The target was the CRISPR-associated exonuclease Cas4 from the Vibrio harveyi group.

Target sequence: MEYSDDLIPISHIRQYLFCPRVPWFKHVMQFEPPEQGWVAQGKRWHETHKSNHKRRFCNYLSPPTERTLNAYVVSTRLNIHGYIDELVTNGQQSVVIEYKVDSGKPTLAQKLQLIAYVVALEESTNKEVVAAILLKGKATKQYKVTVNDKLKHTLLEVLYALRKTIASHRMPNSSASLAQCEQCEYLRYCNDR

Starting minibinder sequence: DEEAIDEFFKAFFDGPIEEAVKIILKMKKDHDEEVAEHLKKILLFFLKKNGYKEDDKLIKVLE

Structure prediction before any mutation:
């Protein structure tokens, strides 16, 4: 199978919805700005919250259960891959958990990232995902995301658009607001922002 | 037709790819030509990424 060099990280779905130029810079220009300190802070927050929350999800699954952090998944059908923050499984069923630093209701981008993990996991393991959960903010508020056909449809449309964007040598239009651009690591490379 | 669109995505994600092709061809007959063309482009793109060649029977039927 020759998909490893052609696979798109699932996180790039969220980046695309932030602004199509972000994955375009990463894939076409092969340009990564220097890592920012807030990235390291987010990684430490991730690890702390993963260790504190494993028992919250036993009500979705009959024991015995197994917990895996940073679980690798791939979907050859969609040509995507990534790492699930926390996967809880028994012999036949799974719960997918993602941690986000921001508070507030799940955005479409966060929902689609989670759905992509669900689709990839079900494709590779044949286990039913009975719950897909975002834990958000300092309080780790729990949001259960319903995996439905509308979200899967949107996911495929976004993946198709993302793939078309990174296959093009022309820089795409930005979808980001001025406020989003002020926080974007690629801002100074966008001549029209 | 929303039901046909839902059936297409179920076939794409869970069913045999041949069923997704049949759904597109049926949509073209049923007045949903613009939607069918869009879904065809998506399906062709992912089939080629999954190693289907241009001379494959499924590719030819869609084109």
């Amino acid at each position: 199978m020759e998909y490893s060099d052609d696979l798109i990280p699932i996180s790039h779905i969220r980046q695309y919805l932030f602004c199509p130029r972000v994955p375009w810079f990463k894939h076409v220009m092969q340009f990564e700005p220097p890592e920012q300190g807030w990235v390291a802070q987010g990684k430490r927050w991730h690890e702390t919250h993963k260790s504190n929350h494993k028992r919250r999800f036993c009500n979705y699954l009959s024991p015995p259960t197994e917990r895996t952090l940073n679980a690798y998944v791939v979907s050859t059908r969609l040509n995507i891959h990534g790492y699930i923050d926390e996967l809880v499984t028994n012999g036949q069923q799974s719960v997918v958990i993602e941690y986000k630093v921001d508070s507030g209701k799940p955005t479409l981008a966060q929902k689609l990232q989670l759905i992509a993990y669900v689709v990839a996991l079900e494709e590779s393991t044949n286990k039913e995902v009975v719950a897909a959960i975002l834990l958000k903010g300092k309080a780790t508020k729990q949001y259960k995301v319903t995996v439905n056909d509308k979200l899967k449809h949107t996911l495929l449309e976004v993946l198709y658009a993302l793939r078309k964007t990174i296959a093009s040598h022309r820089m795409p239009n930005s979808s980001a607001s001025l406020a989003q651009c002020e926080q974007c690591e690629y801002l100074r490379y966008c001549n029209d922002r | 037709d929303e039901e046909a669109i839902d059936e297409f995505f179920k076939a794409f994600f869970d069913g045999p790819i041949e069923e997704a092709v049949k759904i597109i061809l049926k949509m073209k007959k049923d007045h949903d030509e613009e939607v069918a063309e869009h879904l065809k482009k998506i399906l062709l793109f992912f089939l080629k990424k999954n190693g289907y060649k241009e001379d494959d029977k499924l590719i030819k039927v869609l084109e």

Nothing was measured experimentally; all structures and effects on binding are computational predictions.

I5M with F9Y: a better binder, by prediction. The starting design could not be placed reliably on the target, so there were no old contacts to compare. In binder helix 1, Y9 now lay against target H153 and L156 and hydrogen-bonded to H153 and E157, while M5 only grazed H153. Tyrosine's added hydroxyl may have helped fix an orientation. This mutant became the template for further changes.

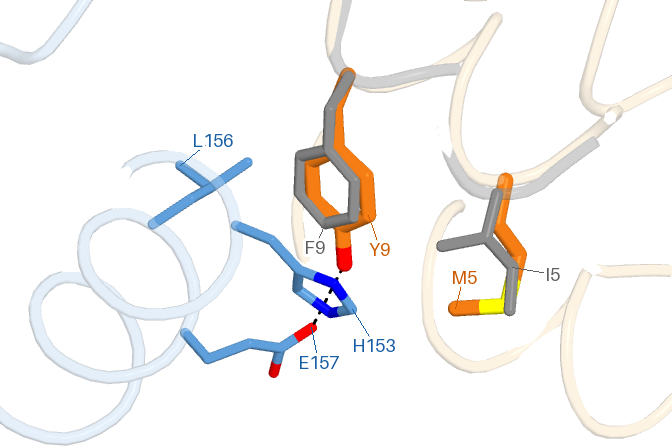
F9Y and I5M near target H153, L156 and E157, with old side chains gray, new ones orange and target residues blue. Dashes in these pictures mark polar contacts in a single prediction; the text counts only contacts that most of the models share.

For binding to the target, D6T with K41F and I42H was predicted to be beneficial. In helix 1, T6 hydrogen-bonded to target D149, which aspartate might have repelled. In helix 3, K41 had only brushed target Y160, whereas F41 nestled against Y3, Y160 and R163, plausible partners for an aromatic ring. H42 traded isoleucine's packing on target L156 and Y160 for L156 and L159, adding a hydrogen bond to the L156 backbone. The binder shifted, and Y9 lost its bond to target E157. All three changes entered the template.

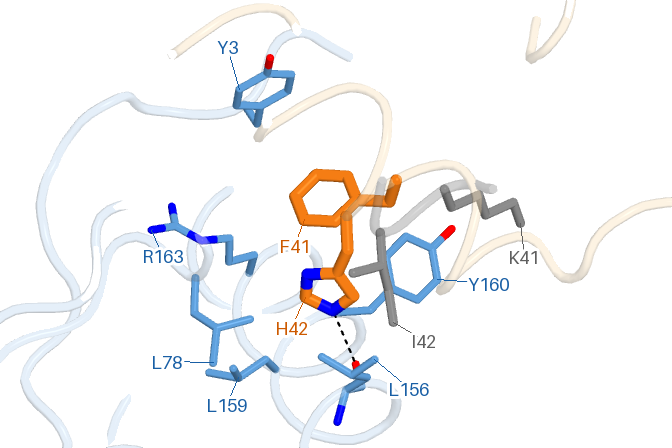
I42H and K41F near target Y3, L156, L159, Y160 and R163, with the old binder overlaid on the new pose.

Predicted affinity following Y9R, D14W and F46D turned out far lower, and no reliable pose remained. Y9 had rested on target D149, H153 and L156, and F46, in helix 3, on target R77. Replacing both rings with charges probably cost packing, outweighing any benefit from removing D14's like charge near target E122. The template was retained.

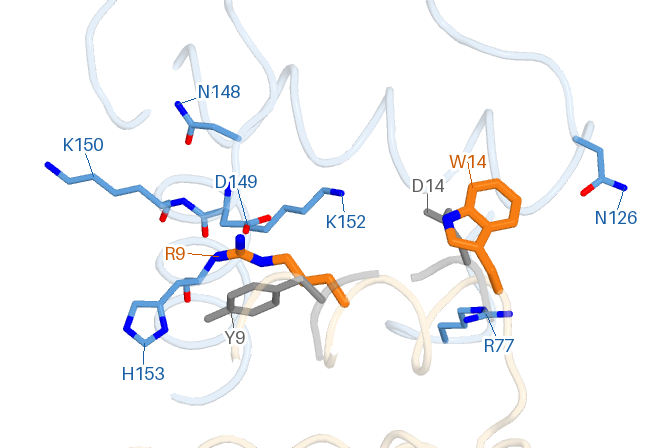
Y9R and D14W overlaid on the earlier pose, near target R77, D149, K152 and H153.

F13M with D55Y: a better binder in the model. In helix 1, F13 had contacted target V119, K152 and L156; M13 instead lay against R77 and L78. The binder moved again, bringing M5 and T6 against target H153 as Y9 left it. Position 55, in helix 4, had no lasting contact before or after, so flexible methionine seemed the likelier cause, though it was not tested alone. Both changes joined the template.

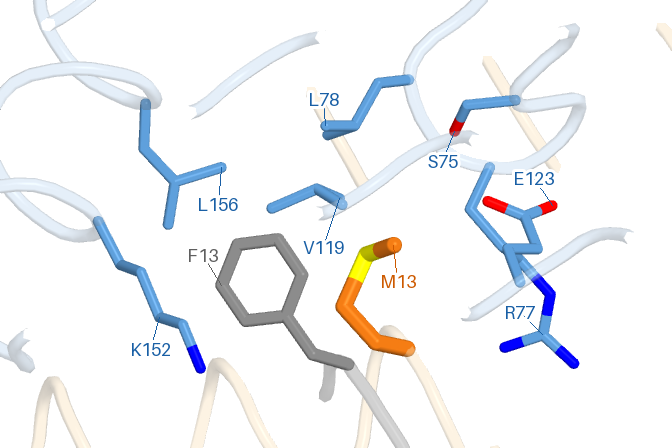
F13M among target R77, L78, V119, K152 and L156.

For predicted binding, F45L with F46Y was strongly detrimental. These helix 3 phenylalanines had covered target N79 and R163 (F45) and T76 and R77 (F46), and the mutant had no dependable placement. Leucine may have lacked the reach, or the tyrosine hydroxyl may have been hard to accommodate. Neither change was kept.

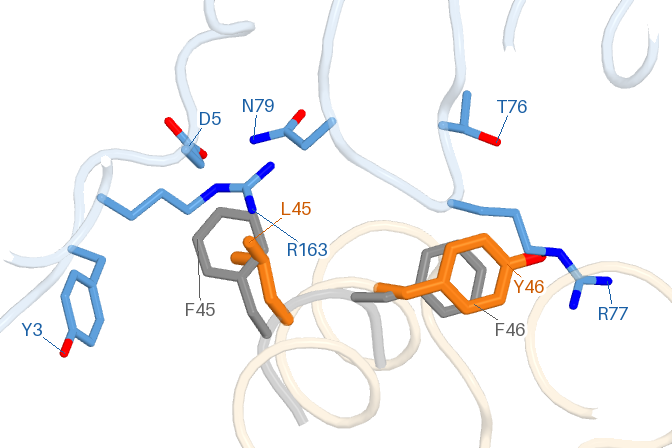
F45L and F46Y near target T76, R77, N79 and R163.

Computed affinity following P16K and H38I turned out higher. In helix 3, H38 had hydrogen-bonded to target E157 and leaned on E157 and Y160. I38 gave up the bond but extended the packing to L156, suggesting that a nonpolar fit mattered more here. Loop position 16 made no persistent contact with either side chain. Elsewhere, M13 reached target E123. This mutant became the template.

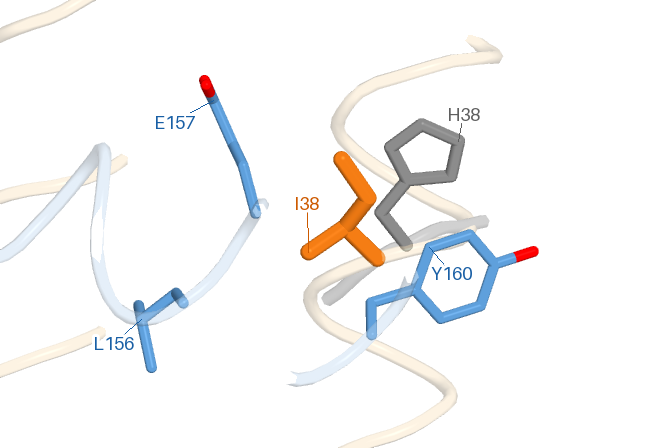
H38I beside target L156, E157 and Y160.

E2D with N50E and Y52K: essentially no change in predicted binding. D2, in helix 1, skimmed target H153 just as E2 had. E50, in helix 3, picked up a faint contact with target T76, and loop position 52 stayed out of the interface. These positions seemed too peripheral to matter much, and the template stood.

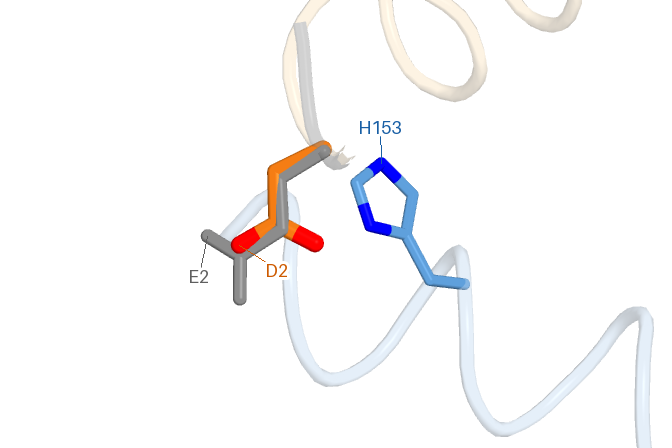
E2D beside target H153.

For binding to the target, D14W with H42V was computed to be highly detrimental, leaving the pose uncertain. Valine could not reproduce the hydrogen bond from H42 to the target L156 backbone, and offered less bulk against L156 and L159. D14 had only grazed target R77, but tryptophan there had now appeared in two unfavorable mutants and could also have contributed. Both changes were dropped.

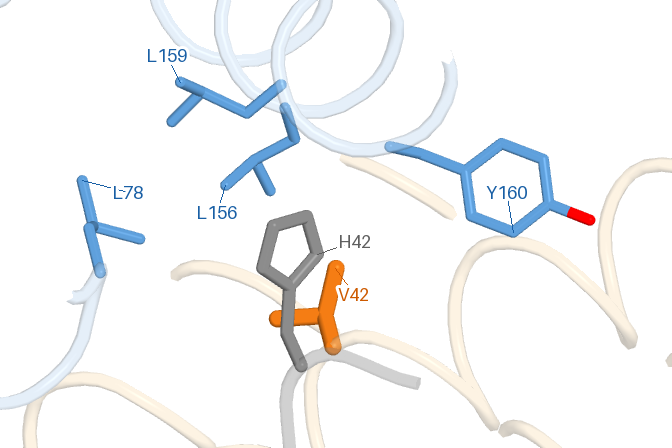
H42V near target L78, L156, L159 and Y160.

Modelled affinity following I17F and F45M turned out about the same. M45 preserved the phenylalanine's contacts with target Y3, N79 and R163 but lost S4, so a long nonpolar side chain apparently could stand in for the ring. In helix 2, F17 reached target R77, which isoleucine had not, while I38 slipped off target L156. Gains and losses may have cancelled, and the template was unchanged.

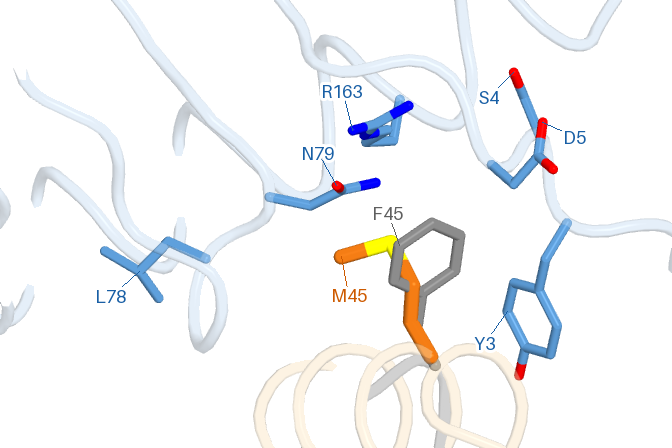
F45M near target Y3, S4, N79 and R163.

M13E with F45H: a much worse binder by prediction, with no trustworthy pose. M13 had sat against target R77 and E123, so glutamate risked repulsion from the latter. Histidine made position 45 smaller and more polar where phenylalanine had spanned target Y3, S4, N79 and R163. Either could explain the drop, and neither was adopted.

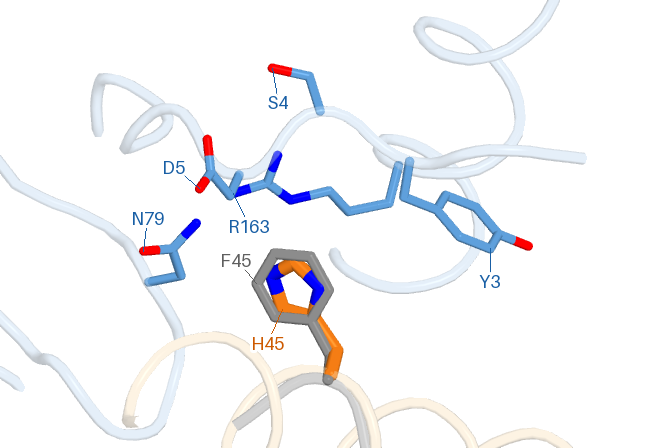
F45H overlaid on the earlier pose, near target Y3, S4, N79 and R163.

For modelled binding, F12L with D14N and E37V was severely detrimental, and the binder no longer docked convincingly. F12, in helix 1, had held target R77 through both packing and a backbone hydrogen bond; leucine may have been a poor substitute for a flat ring against arginine. D14 and E37 had only brushed target R77 and Y160, respectively, although losing two negative charges might also have mattered. The template was kept.

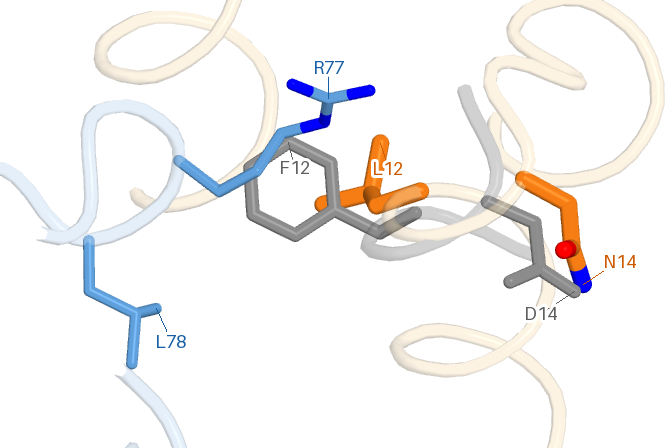
F12L and D14N overlaid on the earlier pose, near target R77 and L78.

Predicted affinity following E2Q and F12Y turned out roughly unchanged. Y12 kept both interactions with target R77 and added a hydrogen bond to that residue's backbone, while Q2 remained marginal at target H153. This fitted a preference for a ring at position 12, with no evident return on the extra bond. The template was not replaced.

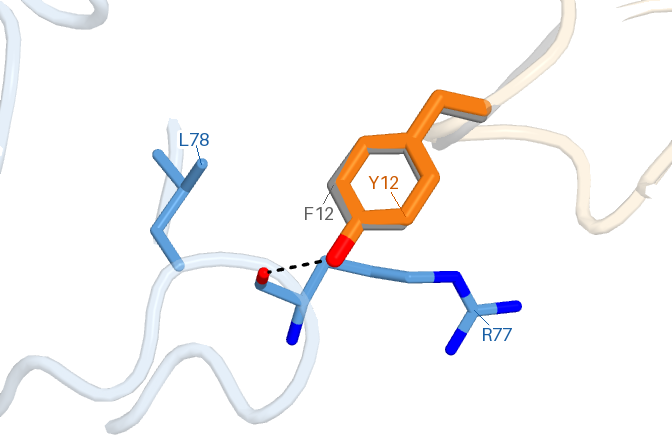
F12Y beside target R77 and L78.

I38D with H42F: a far worse predicted binder, lacking a credible pose. Aspartate put a negative charge where I38 had lain against target L156, E157 and Y160, probably costing nonpolar contact and repelling E157. Phenylalanine supplied a ring at position 42, but could not make histidine's hydrogen bond to the target L156 backbone. Both changes were discarded.

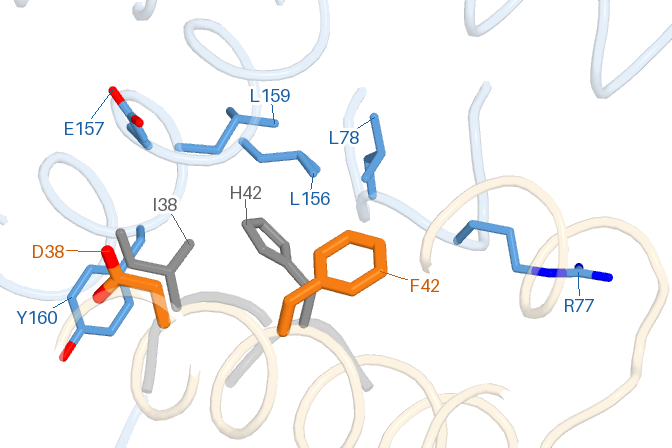
H42F and I38D overlaid on the earlier pose, near target L156, E157, L159 and Y160.

For binding to the target, G15Y with L39V was predicted to be about neutral. Loop residue G15 had scarcely met target R77, whereas Y15 lay against it and formed a hydrogen bond. In helix 3, V39 lost leucine's light touch on target L156, which M5 now reached. The contacts did not explain why the added interactions brought no gain. The template stayed.

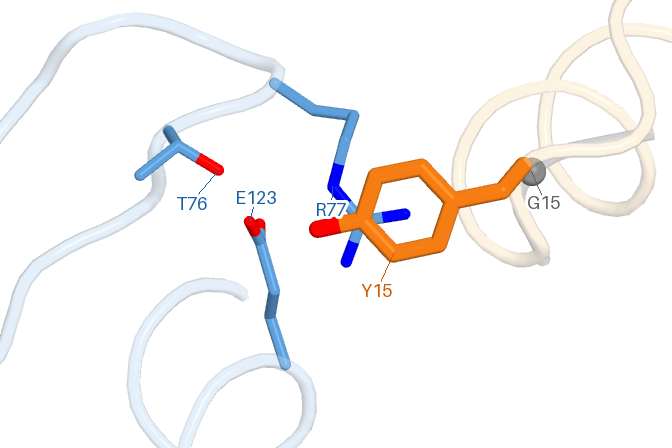
G15Y near target T76, R77 and E123.

Computed affinity following H42A and F46A turned out much lower. A42 lost the hydrogen bond to the target L156 backbone and the packing on L156 and L159. A46 still touched target R77 but no longer T76. Binder K49 also lost contacts with target D5 and N79, suggesting that the truncations loosened helix 3 more widely. Neither was carried forward.

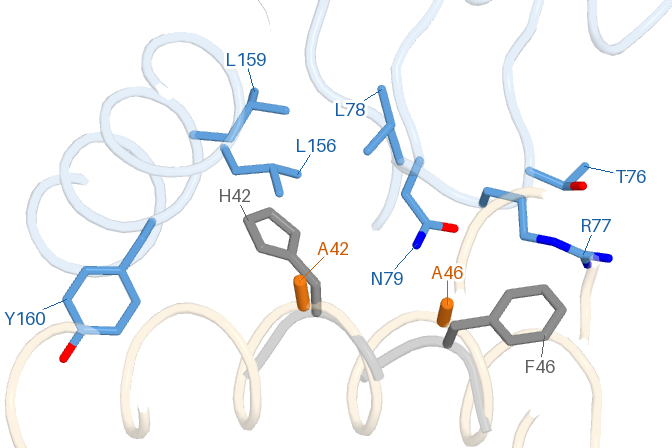
H42A and F46A near target T76, R77, L156 and L159.

Y9N with I38L: a much worse binder in the prediction. Y9 had rested on target V119 and K152, but the shorter N9 only skimmed K152 and L156. L38 kept target E157 and Y160 while missing L156. Lost bulk at position 9 was a plausible cause, though the different branching of leucine may have contributed. The template was left intact.

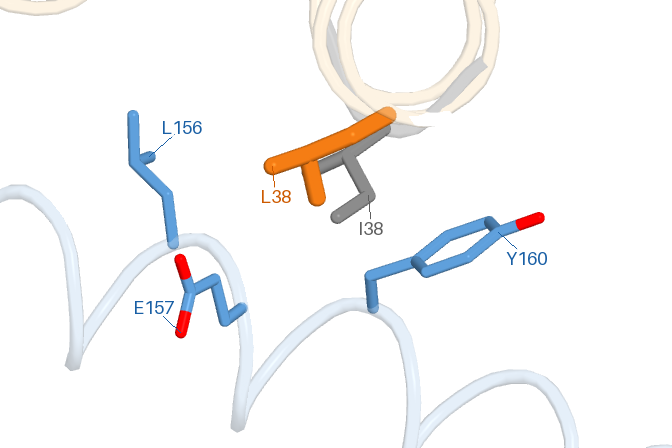
I38L beside target L156, E157 and Y160.

For predicted binding, M13I with E37R was markedly detrimental. I13 made a backbone hydrogen bond to target R77 but lost methionine's packing on R77 and E123, perhaps because it was shorter and branched. R37, like E37, hardly touched target Y160, so any effect of the charge reversal was not apparent from contacts. These changes were not kept.

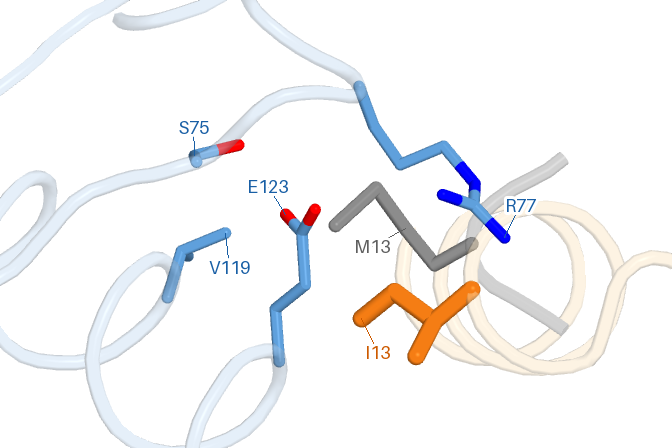
M13I near target R77, V119 and E123.

The best design overall was the template reached with P16K and H38I, which also carried I5M, D6T, F9Y, F13M, K41F, I42H and D55Y. It had a confidently modelled interface and was predicted to bind far better than the starting design.

Final sequence: DEEAMTEFYKAFMDGKIEEAVKIILKMKKDHDEEVAEILKFHLLFFLKKNGYKEYDKLIKVLE

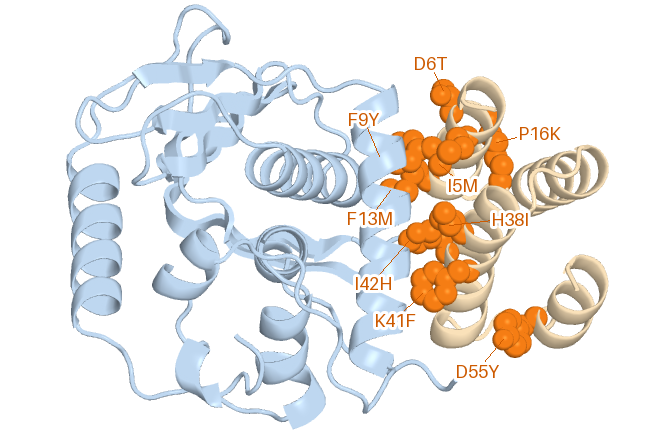
The final complex, with the target pale blue, the binder pale orange and side chains that differ from the start as orange spheres.

The predictions favored an interface carried by binder helices 1 and 3. On helix 1, they favored M5 and a small polar T6 at target H153, a large aromatic at 9 against target V119 and K152, phenylalanine or tyrosine at 12 on target R77, and flexible methionine at 13 between target R77 and E123.

On helix 3, they favored isoleucine at 38 across target L156, E157 and Y160, and phenylalanine at 41 against target Y3, Y160 and R163. Histidine at 42 combined packing with a hydrogen bond to the target L156 backbone. Phenylalanine or methionine suited 45, over target N79 and R163, and phenylalanine suited 46, on target T76 and R77. K49 hydrogen-bonded to target N79 and the D5 backbone.

The predictions disfavored mutants that replaced H42 or F46, shrank the rings at 9 or 12, or put charge at 9, 13 or 38. Changes at D14 and E37 also appeared only in unfavorable mutants, while extra contacts with target R77 brought no net gain. Because every mutant combined several changes, these preferences for individual positions remained inferences.